The starting design is a 120-residue nanobody, and the structure prediction finds no convincing place for it on its target, a VOC family protein. All structures here are computed, and the effect of each mutation is inferred from a model's rating of the interface, with nothing measured.

Target sequence: MKAKVKQIECVYIPITNPYESADWYQRNLGLELINPVTEDQVQLRIGDNQAIFLIKTKEKTTLNYIEVGGTEMSALTLEVTNIEEIYYNMKTNGVRIEGINETDGCGDFFEVFDPDGNKISIWGGWK

Starting nanobody: QVQLQESGGGLVQAGGSLRLSCAASGRTDSINYMAWFRQTPGKEREFVAAINLIIGTTLYADSVKGRLTISRGNAKNTVSLQMNVLKPDDTAVYYCAALTLMSSYPEVYWGQGTQVTVSS

Folding the sequences together gives this model.
Amino acid sequence: MKAKVKQIECVYIPITNPYESADWYQRNLGLELINPVTEDQVQLRIGDNQAIFLIKTKEKTTLNYIEVGGTEMSALTLEVTNIEEIYYNMKTNGVRIEGINETDGCGDFFEVFDPDGNKISIWGGWK
Amino acid sequence: QVQLQESGGGLVQAGGSLRLSCAASGRTDSINYMAWFRQTPGKEREFVAAINLIIGTTLYADSVKGRLTISRGNAKNTVSLQMNVLKPDDTAVYYCAALTLMSSYPEVYWGQGTQVTVSS
């Protein structure tokens, strides 16, 4: 058997309140729990074989980082269906939204922040 | 900061073939995808095909599957659209697009377009 990476199995996101974050991710991103929420973590299904785990940390922190040109980067981009509906729901839910909201048919894209300030990029895919 | 130049458009008879090319120049190191769109007068711009320049995967609109093929060109940061079995309904201005980094601040760049006319 050849040794190689097969896939990204999961992504771990730091959070402070598992119950609050689980509600946020389900309501705003349409993700489903794999297992019941615990005091320490949330496990969310993405697609058929991947997951996002929200992990409680001792100190508030985020995945965000500053690249060499000074731009604050998100660690992940999520491709979504029906990006206009997701945008509208998030705006109605009071989600902090930043970035380009283009509807010209080419890669509609915006950025959001979860309850702990993790920056997440949302992309609608080619239409 | 990124300039796109389309070429290869023109007049062709129905059933014929045409190959469009698009070259990106300028600050191209962050381009992740290149794509083709088309537009007829009075309609919204329509997605045709895209290629991920990093991993090589392609995506096609249902209306063009099996007839149009997007691929990397011979030169760096160049893509081609091979258009086969052309129909009058394929008549449009074809635009090249480049999409930069999808994390944080995506930027979309457009070419000026190249006319494709398919005659009966």

Residues are numbered sequentially along each chain, without a standard antibody scheme.

## Trial 1: Leu99 to lysine

With lysine in place of the binder's Leu99, in CDR3, predicted affinity is lower. A hydrophobic side chain gives way to a charged one, but neither version docks convincingly, so contacts cannot explain the drop.

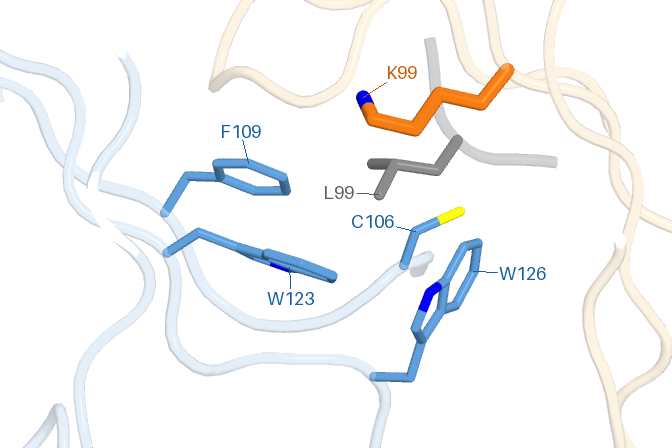
Lysine (orange) replaces binder Leu99 (gray), shown with target Cys106, Phe109, Trp123 and Trp126 (blue). In every panel, a dashed line is a polar contact in that particular model; some don't hold up in repeat predictions, and the text doesn't count them.

## Trial 2: Leu99 to histidine

Histidine in place of Leu99 is computed to be unfavorable. This polar ring also leaves the nanobody without a settled position.

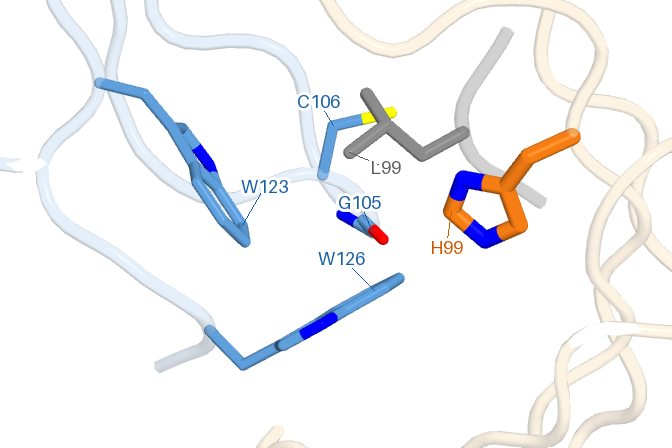
Histidine replaces binder Leu99, shown with target Gly105, Cys106, Trp123 and Trp126.

## Trial 3: Leu99 to phenylalanine

With phenylalanine in place of Leu99, the design is predicted to bind worse. Placement remains uncertain, but since phenylalanine is also nonpolar, hydrophobicity alone seems insufficient here.

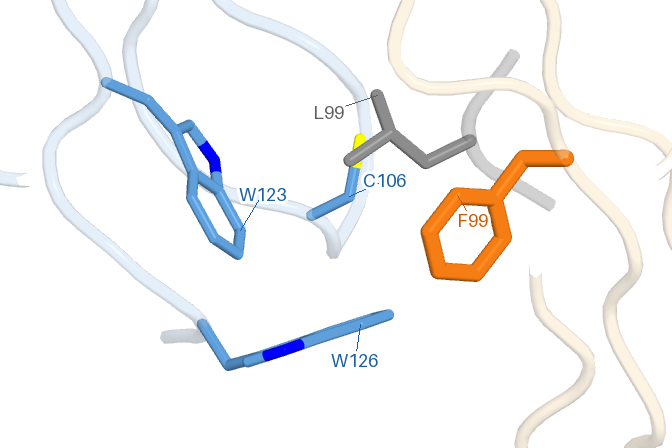
Phenylalanine replaces binder Leu99, shown with target Cys106, Trp123 and Trp126.

## Trial 4: Pro106 to methionine

Methionine in place of the binder's Pro106, further along CDR3, increases predicted affinity, and this design becomes the running best. A credible complex now appears. Met106 lies against target Thr103, Phe109 and Trp123, and its backbone hydrogen-bonds to target Asn101.

Proline constrains the backbone and has no amide hydrogen to donate. Methionine lifts both limits and adds a flexible, nonpolar side chain suited to aromatic neighbors. Any of these could contribute.

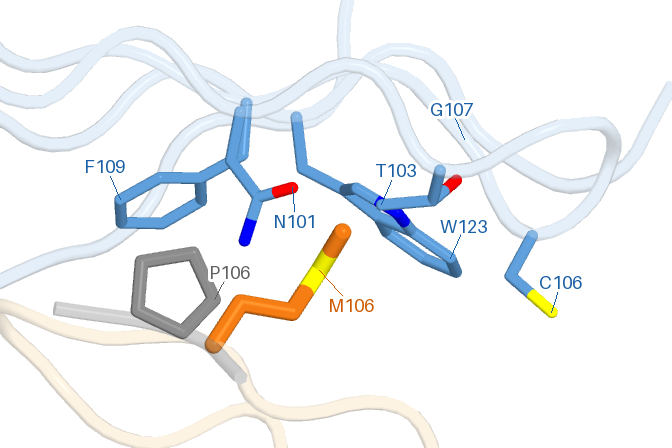
Methionine replaces binder Pro106, shown with target Asn101, Thr103, Phe109 and Trp123.

## Trial 5: Leu99 to isoleucine

On the Met106 design, isoleucine in place of Leu99 gives lower predicted affinity. Leucine rests against target Trp123 and Trp126, whereas isoleucine keeps Trp126 and exchanges Trp123 for Cys106.

Elsewhere, binder Tyr33 leaves target Trp126, and binder Leu101 leaves Phe109 and Trp123. Binder Met102 gains contact with Trp123 and a backbone hydrogen bond to Thr77, while binder Tyr105 reaches Thr71. Branching closer to the backbone may shift the loop in this design, at a net cost.

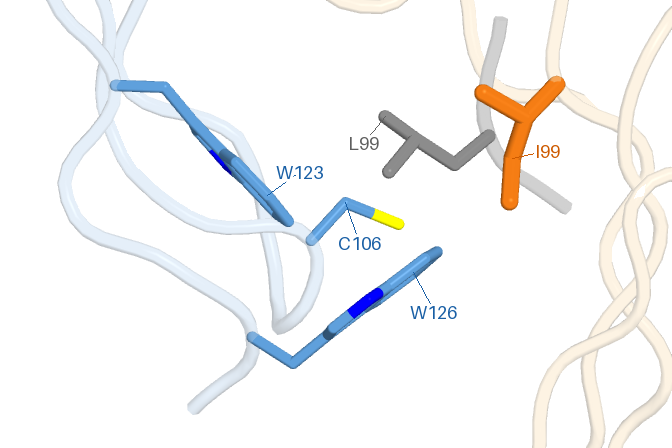
Isoleucine replaces binder Leu99, shown with target Cys106, Trp123 and Trp126.

## Trial 6: Leu101 to serine

Predicted affinity decreases sharply with serine in place of Leu101 in CDR3. Leucine covers target Phe109 and Trp123, and with serine the model cannot place the nanobody reliably. A small hydroxyl-bearing side chain is probably a poor substitute against these aromatic rings.

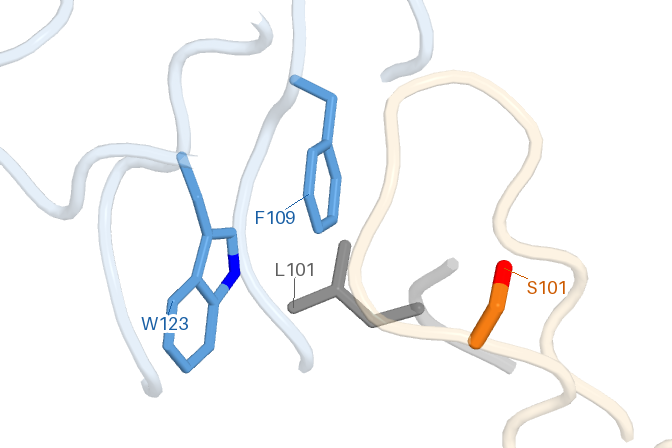
Serine replaces binder Leu101, shown with target Phe109 and Trp123.

## Trial 7: Val108 to leucine

Leucine in place of Val108 in CDR3 is computed to be unfavorable. Valine fits against target Thr103 and Cys106, but leucine only grazes Cys106, and binder Trp110 loses its own contact with that cysteine. The longer side chain yields less packing, suggesting that this target loop suits a compact partner.

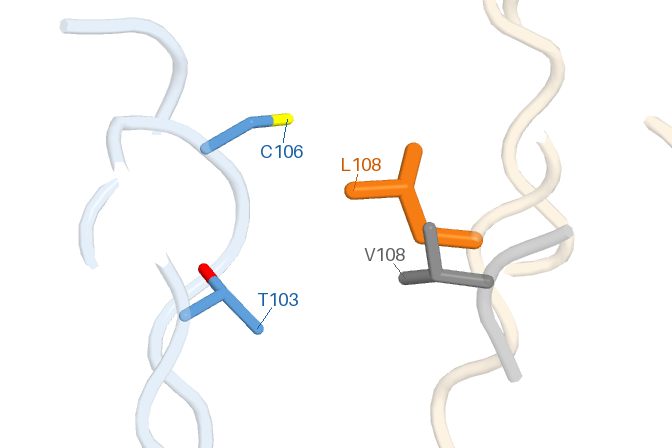
Leucine replaces binder Val108, shown with target Thr103 and Cys106.

## Trial 8: Leu59 to valine

Valine in place of Leu59, in CDR2, leaves predicted affinity about the same, and the running best stands. Both side chains touch target Trp126.

The salt bridge from binder Arg45 to target Asp104 disappears, as does Leu101's packing with target Phe109 and Trp123. Meanwhile, binder Leu99 reaches Cys106, and binder Met102 meets Trp123 and forms a backbone hydrogen bond to Thr77. These changes may offset each other: a different set of contacts need not mean a different outcome.

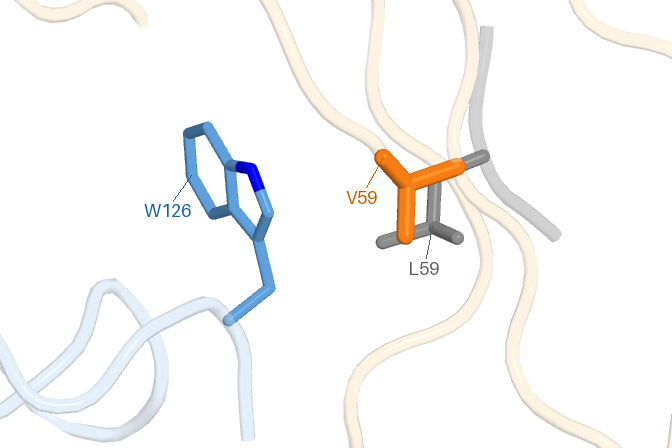
Valine replaces binder Leu59, shown with target Trp126.

## Trial 9: Ala97 to glutamine

With glutamine in place of Ala97, at the base of CDR3, the nanobody is predicted to bind worse. Alanine only brushes target Cys106, yet glutamine leaves the docking uncertain. There may be little room for a longer, polar side chain.

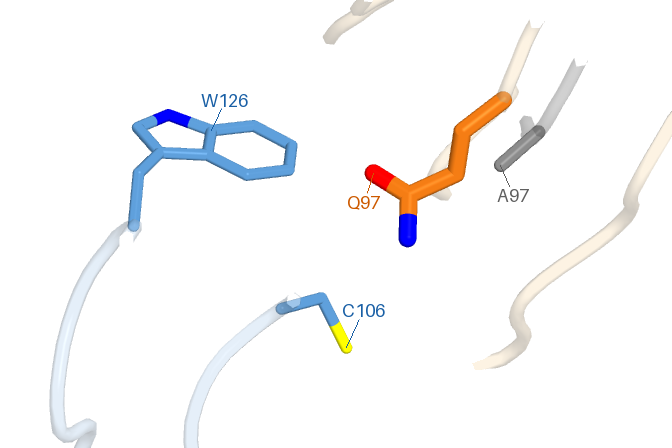
Glutamine replaces binder Ala97, shown with target Cys106 and Trp126.

## Trial 10: Met106 to aspartate

Predicted affinity is far lower with aspartate in place of Met106. The defined complex is lost, along with methionine's backbone bond to target Asn101 and its packing against Thr103, Phe109 and Trp123. Aspartate has an amide hydrogen too, so simply removing proline is apparently not enough. A short, charged side chain probably suits this largely nonpolar patch badly.

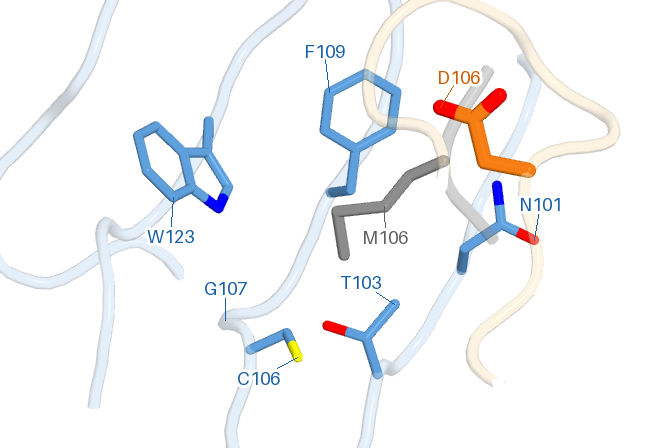
Aspartate replaces binder Met106, shown with target Asn101, Thr103, Phe109 and Trp123.

## Trial 11: Leu99 to tryptophan

Tryptophan in place of Leu99 is computed to be strongly unfavorable. Where leucine nestles against target Trp123 and Trp126, tryptophan gives no dependable arrangement. Its double ring may be too bulky.

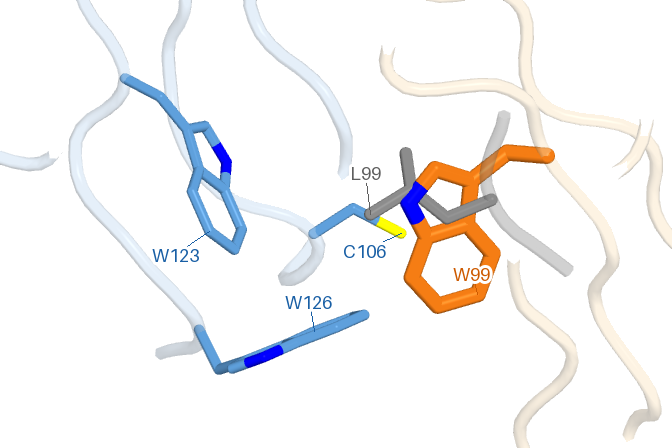
Tryptophan replaces binder Leu99, shown with target Cys106, Trp123 and Trp126.

## Trial 12: Leu99 to alanine

With alanine in place of Leu99, predicted affinity decreases steeply, and the docking again becomes uncertain. A methyl group probably cannot bridge target Trp123 and Trp126 as leucine does. Together, the variants suggest that this position needs a medium-sized aliphatic side chain of suitable shape.

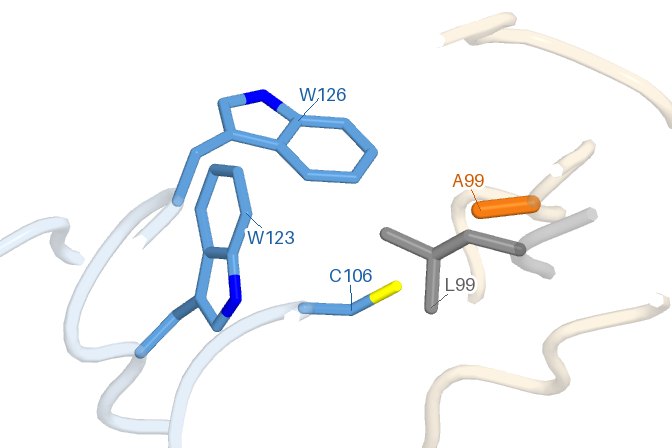
Alanine replaces binder Leu99, shown with target Cys106, Trp123 and Trp126.

## Trial 13: Ser104 to valine

Valine in place of Ser104 in CDR3 gives a design predicted to bind much worse. Serine hydrogen-bonds to target Glu111 and the backbone of Glu72, and touches Met73. With valine, no reliable complex emerges. Losing the hydroxyl and adding bulk among polar partners could both be costly.

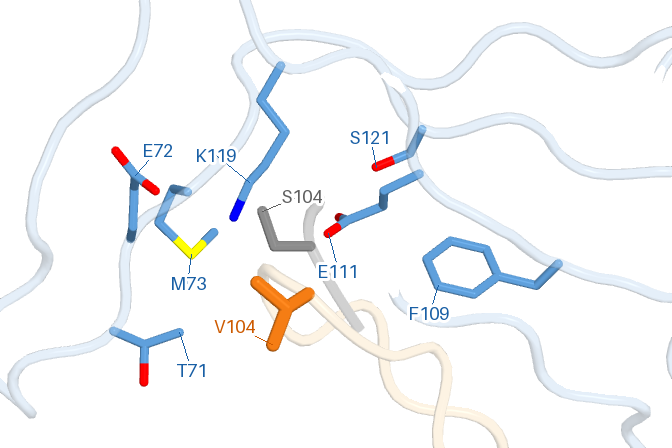
Valine replaces binder Ser104, shown with target Glu72, Met73, Glu111 and Lys119.

## Trial 14: Ser103 to glycine

Glycine in place of Ser103 in CDR3 is computed to be favorable, and it joins Met106 in the running best. Serine touches target Met73 and hydrogen-bonds to both the side chain and backbone of Ser74. Glycine gives these up, keeping only the backbone bond to target Ser121.

Binder Met106 also loses Trp123, but binder Tyr105 now hydrogen-bonds to target Glu67 and Thr71 and leans on Thr71. Glycine's flexibility may let the loop settle so that the tyrosine engages, outweighing the losses.

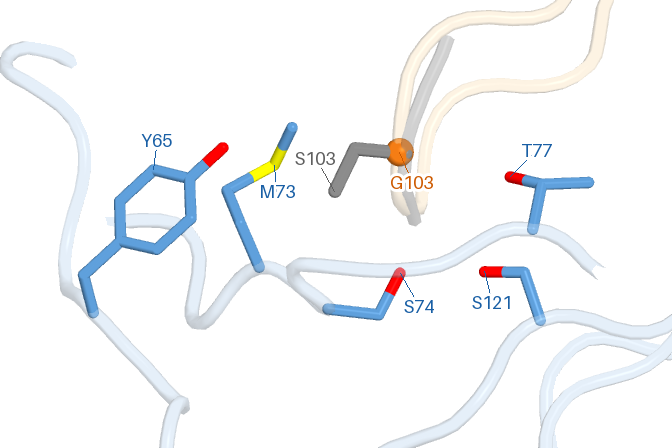
Glycine replaces binder Ser103, shown with target Met73, Ser74 and Ser121.

## Trial 15: Tyr33 to histidine

Predicted affinity is higher with histidine in place of Tyr33, in CDR1, and this mutation is also carried into the running best. Both rings lie against target Trp126. The smaller one may fit more comfortably, but the contacts do not explain the gain.

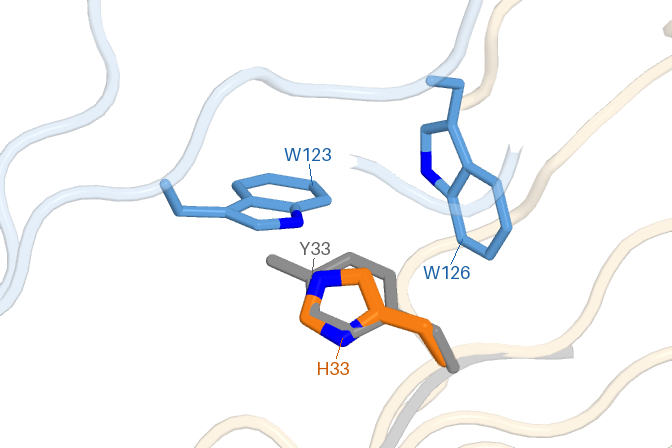
Histidine replaces binder Tyr33, shown with target Trp123 and Trp126.

## Trial 16: Leu99 to isoleucine

Isoleucine in place of Leu99, now alongside Gly103 and His33, leaves predicted affinity essentially unchanged, so the running best keeps leucine. This time isoleucine retains both target Trp123 and Trp126 while adding Cys106. The contrast with trial 5 suggests that its effect depends on the surrounding loops, though neither intervening mutation can be singled out.

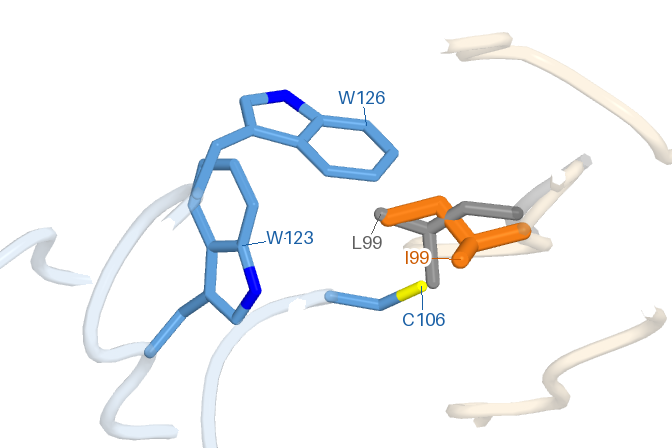
Isoleucine replaces binder Leu99, shown with target Cys106, Trp123 and Trp126.

## What the target wants

The best design overall comes from trial 15 and carries His33, Gly103 and Met106. It is predicted to bind far better than the start, although its modelled interface is only moderately confident.

Final nanobody: QVQLQESGGGLVQAGGSLRLSCAASGRTDSINHMAWFRQTPGKEREFVAAINLIIGTTLYADSVKGRLTISRGNAKNTVSLQMNVLKPDDTAVYYCAALTLMGSYMEVYWGQGTQVTVSS

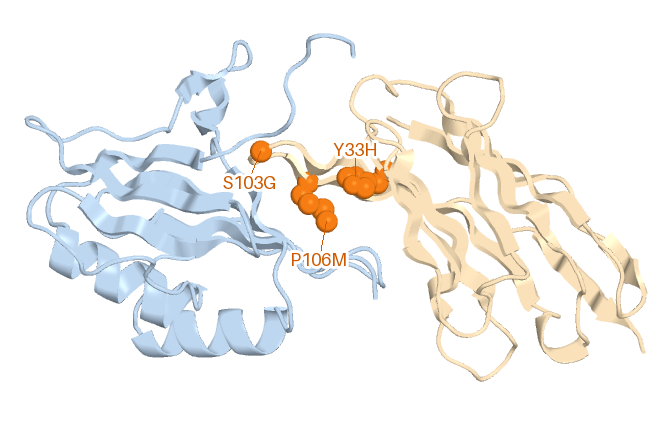
The final complex shows the target in pale blue, the binder in pale orange and the mutated side chains as orange spheres.

The predictions favor nonpolar cover for the target's aromatic residues. Binder Leu99 spans Trp123 and Trp126, Leu101 covers Thr77, Phe109 and Trp123, and Met106 meets Thr103 and Phe109 while its backbone bonds to Asn101. Target Trp126 is further surrounded by binder His33, Ala35, Phe37, Phe47, Ala50 and Leu59. Isoleucine is tolerated at 99 in the final design, as is valine at 59 in an earlier one.

At the target's Thr103 to Cys106 loop, the predictions favor compact binder residues, Ala97 and Val108. Framework residues Phe37 and Trp110 also touch Cys106, and Arg45 pairs with target Asp104.

The polar patch is best served by a flexible stretch of CDR3 that offers hydroxyls. Binder Gly103 makes a backbone bond to Ser121, Ser104 bonds to Glu111, Lys119 and the backbones of Glu72 and Ser74, and Tyr105 bonds to Glu67 and Thr71.

The predictions argue against charged, aromatic or tiny side chains at binder position 99, serine at 101, valine at 104, proline or aspartate at 106, and longer side chains at 97 and 108.